Design review: an antibody Fv against a DUF2835 domain-containing protein from Halomonas

The target is a DUF2835 domain-containing protein from the bacterium Halomonas, and the sequence shown may be only one domain of it. The binder is an antibody Fv, a heavy-chain and a light-chain variable domain. Residues are numbered sequentially along each chain as shown, not by an antibody numbering scheme.

Target sequence: MPTIDVVINLHYDECLAYYEGRIANVRTRSVDGRWVIFPAEAIRKVINRDGVRGIYRLRFSEQGRFISIAPLNTR

The site is mostly strand surface. Target R27 and R29 bring positive charge, N9 and N73 offer polar groups, and V7, V31 and I55 form nonpolar patches. W35 adds an aromatic surface, while E14 and Y18 come from a helix.

Starting binder sequence: VH: QVQLQQSGAEVMKPGASVKISCKGTGYTFTFEWMEWVKQRPGHGLERIGEIFPYSGTTNYNEKFRGKATFTADKSSKTAYMQLSSLTSEDSAVYYCARLSSTLVFGLYWGQGTSVTVSS VL: DVLMTQTPLSLPVSLGDQASISCRSSQSLVDSSGDTYLEWYLQKPGQSPKLLIYKASNRYSGVPDRFSGSGSGTDFTLKISRVEAEDLGVYYCFQSFSPPLTFGGGTKLEIK

Co-folded model of the target and the binder:
């Protein structure tokens, strides 16, 4: 199952744009510098009081559909 | 507010090496990519490459592979670029720039560091 | 690599003129969400570049409304409706769509 490790750096206020449904996808960088796009609904699964800040592991199906997100380092 | 403070101007002899510093404050230094850009007098902007301070991952423009080496010190929030085997073609202003990774787009630039290579 | 071609290389103007600067990319800069990853920077003499326009048409905070960006896909334009002395310098387009990130060659806005 393919994984990509990405950096996400969203302050809590910035996460609100995704909750309002104005932005369907998040675009960010992998730790090796590639651009990665995933559904904004994933933000809800990892948001905390400081927003979504750190390194996260994304999992995709073999067909490229987003499956899950998990924190790796969120200091 | 984001601030990138670069080290001072350098006058160097051919064949020497120089190390330029860039201290980043006002953002999460470890989780944002740092770009390095060269500008020779009368020329445009030329991207050298980038470093991700958290992991130390680097990506270089192939033209500068072997010429430039990037490092970062997370505790001092400082990125470094070393240029080796200096020639007159390395005389330029060098910028560091933070690349926004998620919502806030754009490069935020340091003030530049002038390197002059003369015999 | 995405090639960014700016025209003209030099644009002599009189103060108060309208100025128009073109940027063309070798591939589309639009992602699957419809966002365009084209930025404009101004480098005034002796200064570092400063962001003017992001996502092709959005003015960055504090940028006067005489600056406007337009375009889609591969063809982009920066317009200055009434050039002021503080607008002189070199304008760069920049793409953040596809690694490696690339700049246009620059357009120098200068007095006739």
């Amino acid at each position: 199952m393919p994984t990509i490790d990405v950096v996400i750096n969203l302050h809590y206020d910035e996460c609100l744009a995704y909750y309002e449904g104005r932005i369907a996808n998040v675009r960010t960088r992998s730790v090796d510098g590639r651009w990665v796009i995933f559904p904004a609904e994933a933000i809800r699964k990892v948001i905390n009081r400081d927003g979504v800040r750190g390194i996260y592991r994304l999992r995709f199906s073999e067909q490229g559909r987003f499956i899950s997100i998990a924190p790796l380092n969120t200091r | 507010q984001v601030q990138l403070q670069q080290s001072g101007a350098e006058v160097m002899k051919p064949g020497a090496s120089v190390k330029i510093s860039c201290k980043g404050t006002g953002y999460t230094f470890t989780f944002e990519w740092m770009e390095w850009v060269k500008q020779r007098p009368g020329h445009g902007l030329e991207r050298i490459g980038e470093i991700f301070p958290y992991s130390g991952t680097t990506n270089y423009n192939e033209k500068f592979r072997g010429k430039a080496t990037f490092t970062a010190d997370k505790s001092s929030k400082t990125a470094y670029m070393q240029l080796s085997s200096l020639t007159s073609e390395d005389s330029a202003v060098y910028y560091c720039a933070r690349l926004s990774s998620t919502l806030v787009f754009g490069l935020y630039w340091g003030q530049g560091t002038s390197v002059t290579v003369s015999s | 690599d995405v090639l960014m071609t700016q025209t003209p290389l030099s644009l002599p103007v009189s103060l108060g003129d309208q100025a128009s600067i073109s940027c063309r990319s070798s591939q589309s800069l639009v992602d699957s969400s419809g966002d365009t990853y084209l930025e404009w920077y101004l480098q005034k003499p002796g200064q570092s570049p400063k962001l003017l326009i992001y996502k092709a048409s959005n003015r960055y905070s504090g940028v006067p409304d005489r600056f406007s960006g337009s375009g889609s896909g591969t063809d982009f334009t920066l317009k200055i409706s009434r050039v002021e002395a503080e607008d002189l310098g070199v304008y760069y387009c920049f793409q953040s769509f596809s690694p490696p990130l690339t700049f246009g060659g620059g357009t120098k806005l200068e007095i006739k």

In the starting model, heavy-chain E50 forms a salt bridge with target R29, and heavy-chain W33 packs beside it. Heavy-chain F31, F52 and Y54 cover the region around I55. Heavy-chain L103 reaches L10, E14 and Y18, and the light chain sits over R27 and W35. All structures and binding outcomes here come from computer prediction; nothing has been measured at the bench.

Trial 1. Predicted affinity class for heavy-chain W33F with light-chain P99S: improved. Both changes are kept. Position 33 is in CDR-H1, where W33 packs against target R29, V31, D32 and G33; F33 keeps only R29 and G33. In CDR-L3, P99 packs on W35, whereas S99 makes only marginal contact there. Elsewhere, heavy-chain F31 reaches R75, and the S55 side chain hydrogen-bonds to the backbone of V31. Phenylalanine probably suits position 33 because it is smaller yet still aromatic, but the gain belongs to the pair.

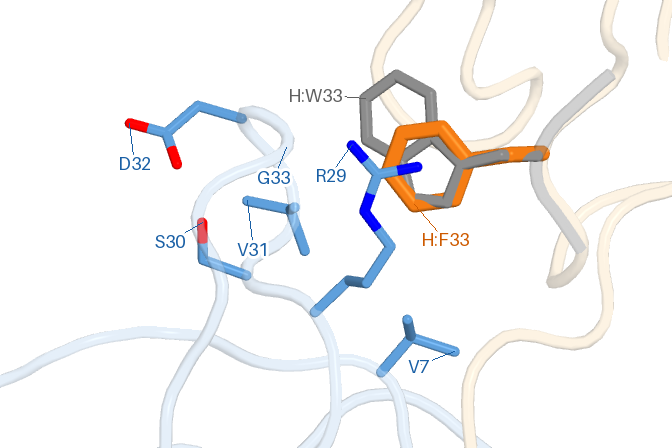
Heavy-chain W33F, with the old side chain in gray, the new one in orange, and target residues V7, R29, S30, V31, D32 and G33 in blue. Each close-up shows one of several predicted models, with close polar atoms joined by dashes; only those that persist from model to model count as bonds in the text.

Trial 2. The model scores the variant with heavy-chain F31M and E50S; its predicted effect on binding is strongly detrimental. The best design so far stands. In CDR-H1, F31 packs on target G54, I55, N73, T74 and R75, while M31 only grazes V7. In CDR-H2, E50 forms a salt bridge with R29, and S50 hardly meets it. Serine has no charge to pair with the arginine, which likely contributes to the drop, though the lost packing at position 31 may also matter.

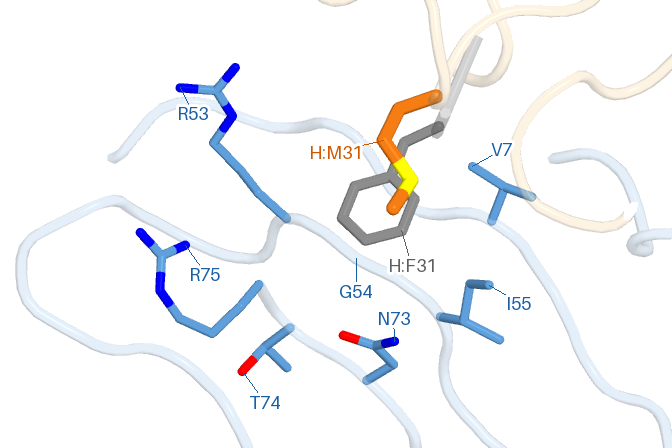
Heavy-chain F31M beside target residues V7, R53, G54, I55, N73, T74 and R75.

Trial 3. Next come heavy-chain F33Y and light-chain S98L; relative to the best design so far, predicted binding deteriorates sharply. Neither change is kept. Y33 still packs on target R29, and its side chain adds hydrogen bonds to the backbone of S30, V31 and G33. In CDR-L3, S98 has slight contact with R27 and W35, and L98 has none that lasts. The salt bridge between heavy-chain E35 and R29 also disappears. The contacts do not fully explain so large a drop: the added hydrogen bonds simply fail to rescue the pair.

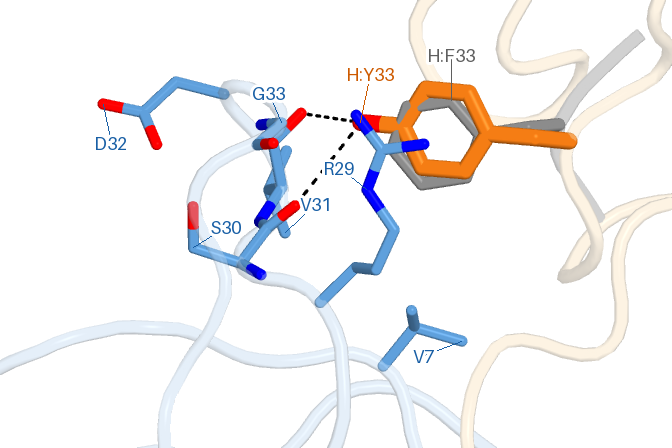
Heavy-chain F33Y beside target residues V7, R29, S30, V31, D32 and G33.

Trial 4. Introduced into the best design so far, heavy-chain F52L and S100R produce a predicted gain in binding to the target. Both are carried forward. In CDR-H2, F52 packs on target V7, V31 and I55; L52 keeps the two valines and gives up I55. In CDR-H3, S100 has no lasting contact, while R100 hydrogen-bonds to N9 through its own backbone. The E35 salt bridge with R29 is absent here, as in trial 3, so its loss alone does not decide an outcome. Leucine plausibly works at position 52 because it stays nonpolar against the valines, but the two changes cannot be credited separately.

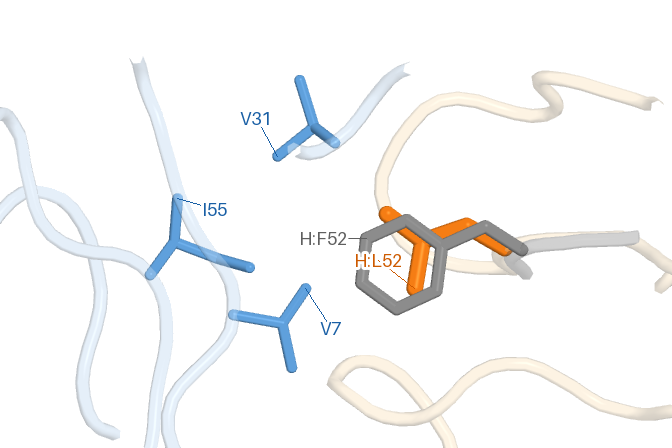
Heavy-chain F52L beside target residues V7, V31 and I55.

Trial 5. With heavy-chain F31Q and light-chain F97H introduced, the predicted affinity of the binder for the target holds about steady. The best design so far stays as it was. Q31 keeps contact with target G54 and I55 but drops N73, T74 and R75. In CDR-L3, position 97 hydrogen-bonds to R27 through its backbone with either side chain. That probably explains why histidine is tolerated there, since the recorded contact does not depend on the side chain. Position 31 also seems to accept a polar residue in this pairing.

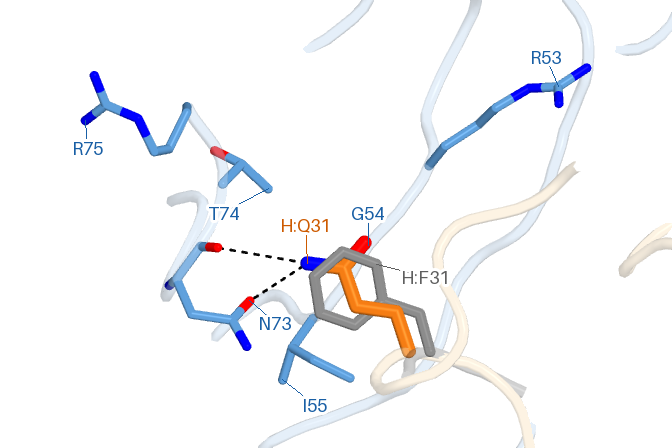
Heavy-chain F31Q beside target residues R53, G54, I55, N73, T74 and R75.

Trial 6. Predicted affinity class for heavy-chain L99Q with light-chain S96T: improved. Both changes join the best design so far. In CDR-H3, L99 has no lasting target contact at this stage, and Q99 does little more than touch R29. In CDR-L3, S96 lies loosely near R27 and W35, while T96 forms a backbone hydrogen bond to R27. Threonine keeps serine's small, hydroxyl-bearing character, so the change there is mild. With such modest contact differences, the source of the gain remains unclear.

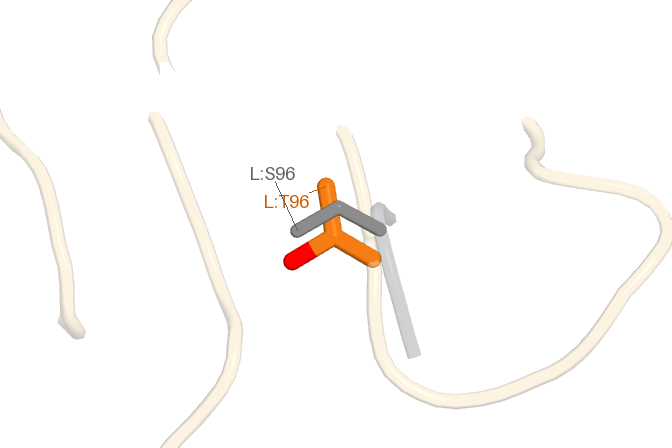
Light-chain S96T, with no target residue close enough to be drawn.

Trial 7. The model scores the variant with heavy-chain F31L and N59Y; its predicted effect is inconsequential. Neither change is kept. L31 still packs on target G54, I55 and T74, losing N73 and R75. In CDR-H2, the N59 side chain hydrogen-bonds to the backbone of D32, and Y59 makes no lasting contact. Heavy-chain Q99 gains a hydrogen bond to R29, while the bonds from heavy-chain Y54 to N73 and light-chain S33 to N25 disappear. Leucine likely passes at position 31 because it is still nonpolar against I55.

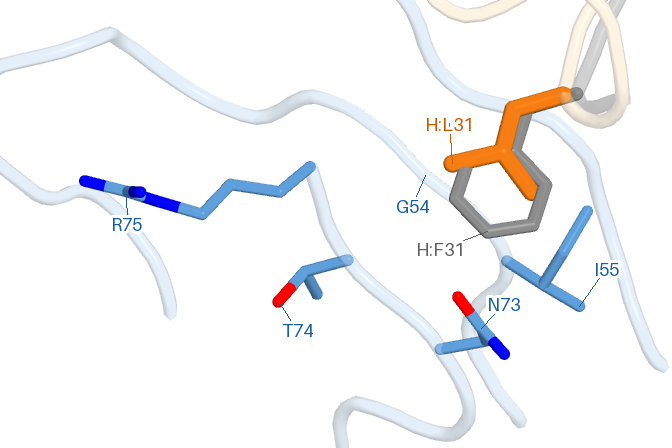
Heavy-chain F31L beside target residues G54, I55, N73, T74 and R75.

Trial 8. Next come heavy-chain Y54W and R98N; relative to the best design so far, predicted binding deteriorates. The design reverts. In CDR-H2, W54 keeps Y54's packing on target V31, I55 and N73 but loses its hydrogen bond to N73. In CDR-H3, R98 has a slight contact with N9 that N98 lacks. Heavy-chain R100 gains a salt bridge with E14, yet the pair still falls short. The missing tyrosine hydroxyl may contribute, but trial 7 also loses the N73 bond without a net change, so this is at best a partial explanation.

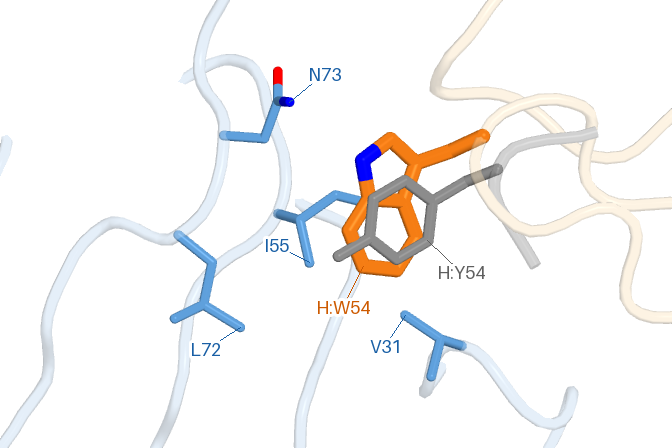
Heavy-chain Y54W beside target residues V31, I55, L72 and N73.

Trial 9. Introduced into the best design so far, heavy-chain E50Q and R98H produce a large predicted loss in binding to the target. Neither is retained. E50 forms a salt bridge with target R29; Q50 keeps only a hydrogen bond to it. R98 lightly touches N9, and H98 has no steady contact. As in trial 8, R100 gains a salt bridge with E14 without rescuing the variant. Glutamine is close to glutamate in size but neutral, so losing the charge attraction to R29 is a likely contributor. R98H may add to the damage.

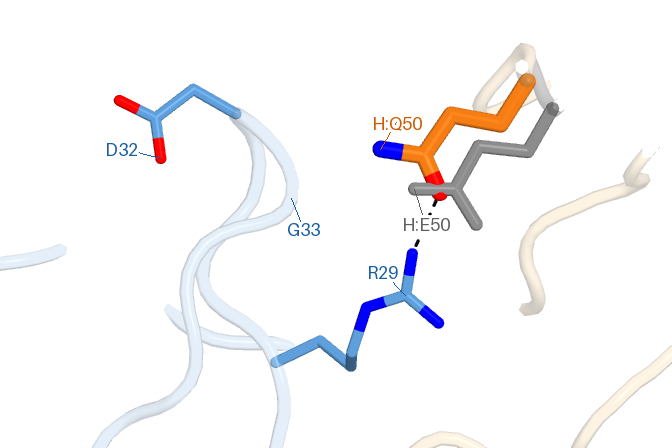
Heavy-chain E50Q beside target residues R29, D32 and G33.

Trial 10. With heavy-chain E32Q and F33W introduced, the predicted affinity of the binder for the target holds about steady. The best design so far is unchanged. Both positions are in CDR-H1. E32 hydrogen-bonds to target N9, while Q32 hardly touches it. W33 packs on R29, D32 and G33, a little more widely than F33. The heavy-chain T57 side chain gains a hydrogen bond to the backbone of V31, and Y54 loses its bond to N73. Tryptophan is probably tolerated at position 33 because it preserves an aromatic surface beside R29.

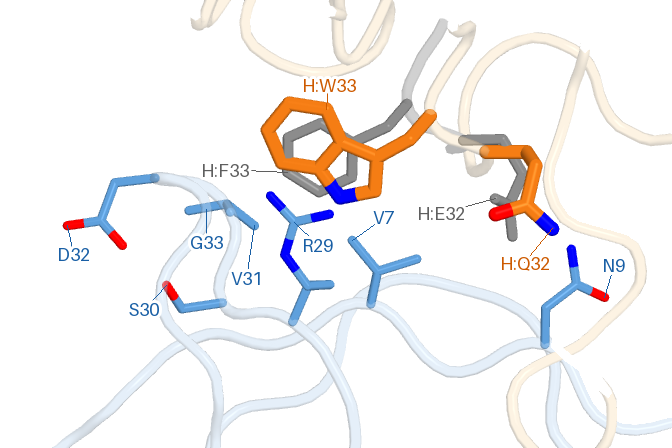
Heavy-chain F33W and E32Q beside target residues V7, N9, R29, S30, V31, D32 and G33.

Trial 11. Predicted affinity class for heavy-chain F33I with light-chain Y37A: compromised. Neither change is kept. I33 still packs on target R29 but loses G33. In CDR-L1, Y37 packs on R27, and A37 makes only slight contact; light-chain D31 moves into contact with R27 instead. Each change removes an aromatic ring next to an arginine, which may account for the loss, but the pair does not show which ring matters more.

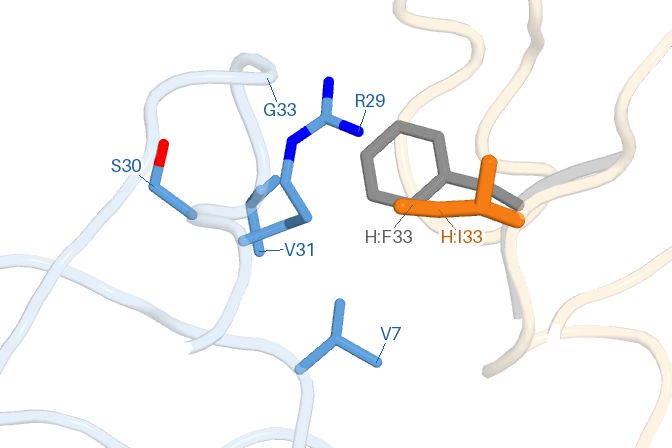
Heavy-chain F33I beside target residues V7, R29, S30, V31 and G33.

Trial 12. The model scores the variant with light-chain S33T and F97Y; its predicted effect is inconsequential. The design stays as it was. In CDR-L1, S33 hydrogen-bonds to target N25, whereas T33 packs against it. In CDR-L3, Y97 keeps the backbone hydrogen bond to R27 that F97 makes. Both changes are chemically conservative, which fits the flat result.

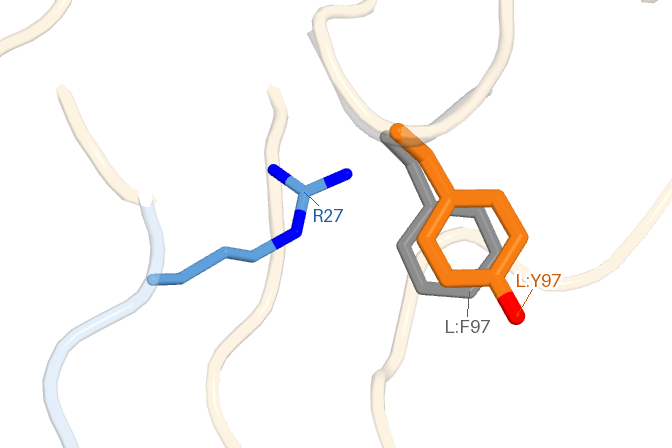
Light-chain F97Y beside target residue R27.

Trial 13. Next come heavy-chain V104L and F105Y; relative to the best design so far, predicted binding deteriorates. Both changes are dropped. These neighbors are in CDR-H3. L104 packs on target E14, which V104 only brushes, but Y105 loses F105's packing on W35. Heavy-chain Y54 also loses contacts with V31 and N73. The lost aromatic contact with W35 is a plausible cause, though V104L has not been tested apart from it.

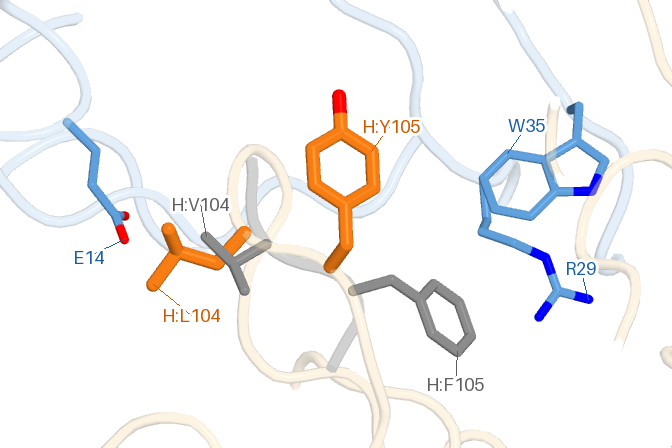
Heavy-chain F105Y and V104L beside target residues E14, R29 and W35.

Trial 14. Introduced into the best design so far, heavy-chain F33L and S55G produce a predicted loss in binding to the target. The design reverts. L33 packs on target R29 but not G33, much as I33 does. In CDR-H2, S55 has slight contact with V31, and G55 has none that lasts. New hydrogen bonds from heavy-chain T57 to the backbone of V31 and from light-chain S99 to W35 do not make up the difference. Leucine is nonpolar but not aromatic, which may be the problem, though S55G could share in it.

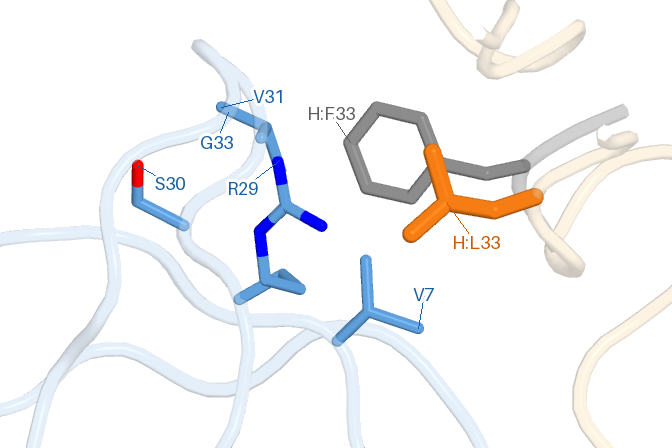
Heavy-chain F33L beside target residues V7, R29, S30, V31 and G33.

Trial 15. With heavy-chain F31I and T57V introduced, the predicted affinity of the binder for the target holds about steady. Neither change is adopted. I31 packs on target R53, G54 and I55, giving up N73, T74 and R75. In CDR-H2, V57 packs on D32 just as T57 does. Heavy-chain Y54 loses its contacts with N73. Isoleucine probably suffices at position 31 because it keeps a nonpolar contact with I55.

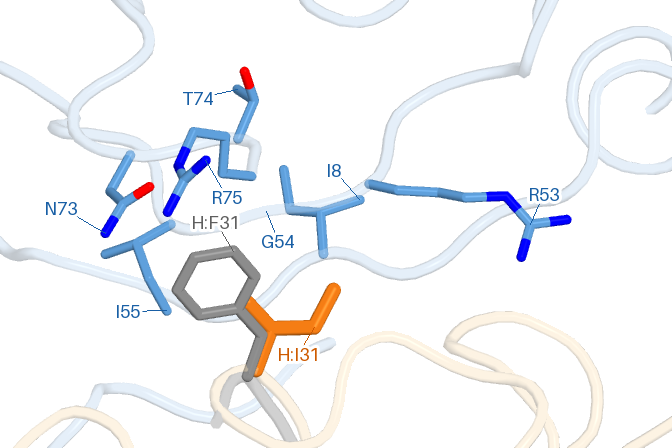
Heavy-chain F31I beside target residues I8, R53, G54, I55, N73, T74 and R75.

The overall best is the design reached in trial 6. It carries heavy-chain W33F, F52L, L99Q and S100R with light-chain S96T and P99S, and it is predicted to bind far better than the starting design.

Final binder sequence: VH: QVQLQQSGAEVMKPGASVKISCKGTGYTFTFEFMEWVKQRPGHGLERIGEILPYSGTTNYNEKFRGKATFTADKSSKTAYMQLSSLTSEDSAVYYCARQRSTLVFGLYWGQGTSVTVSS VL: DVLMTQTPLSLPVSLGDQASISCRSSQSLVDSSGDTYLEWYLQKPGQSPKLLIYKASNRYSGVPDRFSGSGSGTDFTLKISRVEAEDLGVYYCFQTFSSPLTFGGGTKLEIK

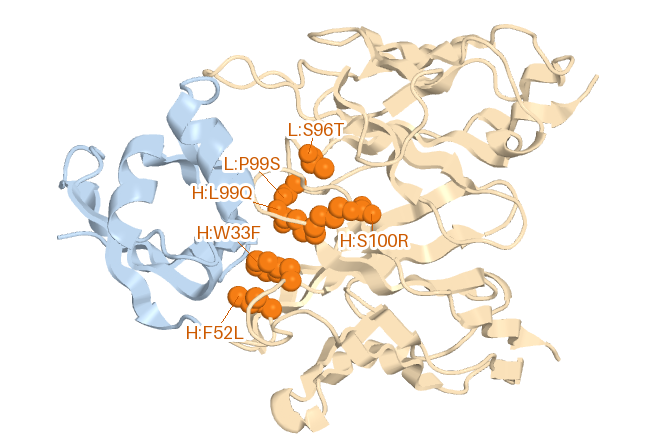
The whole final complex, with the target in pale blue, the binder in pale orange, and side chains that differ from the start as orange spheres.

What this target wants from a binder, as far as the predictions show, begins with negative charge facing R29. They favor glutamate at heavy-chain position 50: serine and glutamine both accompany large losses, although each arrives with another change. Beside it, position 33 favors a nonpolar aromatic. Phenylalanine and tryptophan hold up, while isoleucine, leucine and tyrosine all appear in weaker pairs.

Around V7 and V31, leucine at heavy-chain position 52 is favored, together with arginine at 100. Glutamine at heavy-chain 99 and threonine at light-chain 96 likewise come as a pair, with the credit unresolved. Phenylalanine at heavy-chain 105 is the safer choice against W35, as is tyrosine at light-chain 37 against R27.

Other positions look more forgiving. Heavy-chain 31 accepts glutamine, leucine or isoleucine, with methionine doubtful, and light-chain 97 accepts histidine or tyrosine. Heavy-chain Y54 and R98 are best left alone until their changes are tested separately.

The main things to avoid are neutralizing E50, stripping aromatic rings from beside the arginines or W35, and assuming that an extra hydrogen bond or salt bridge will repay a loss elsewhere.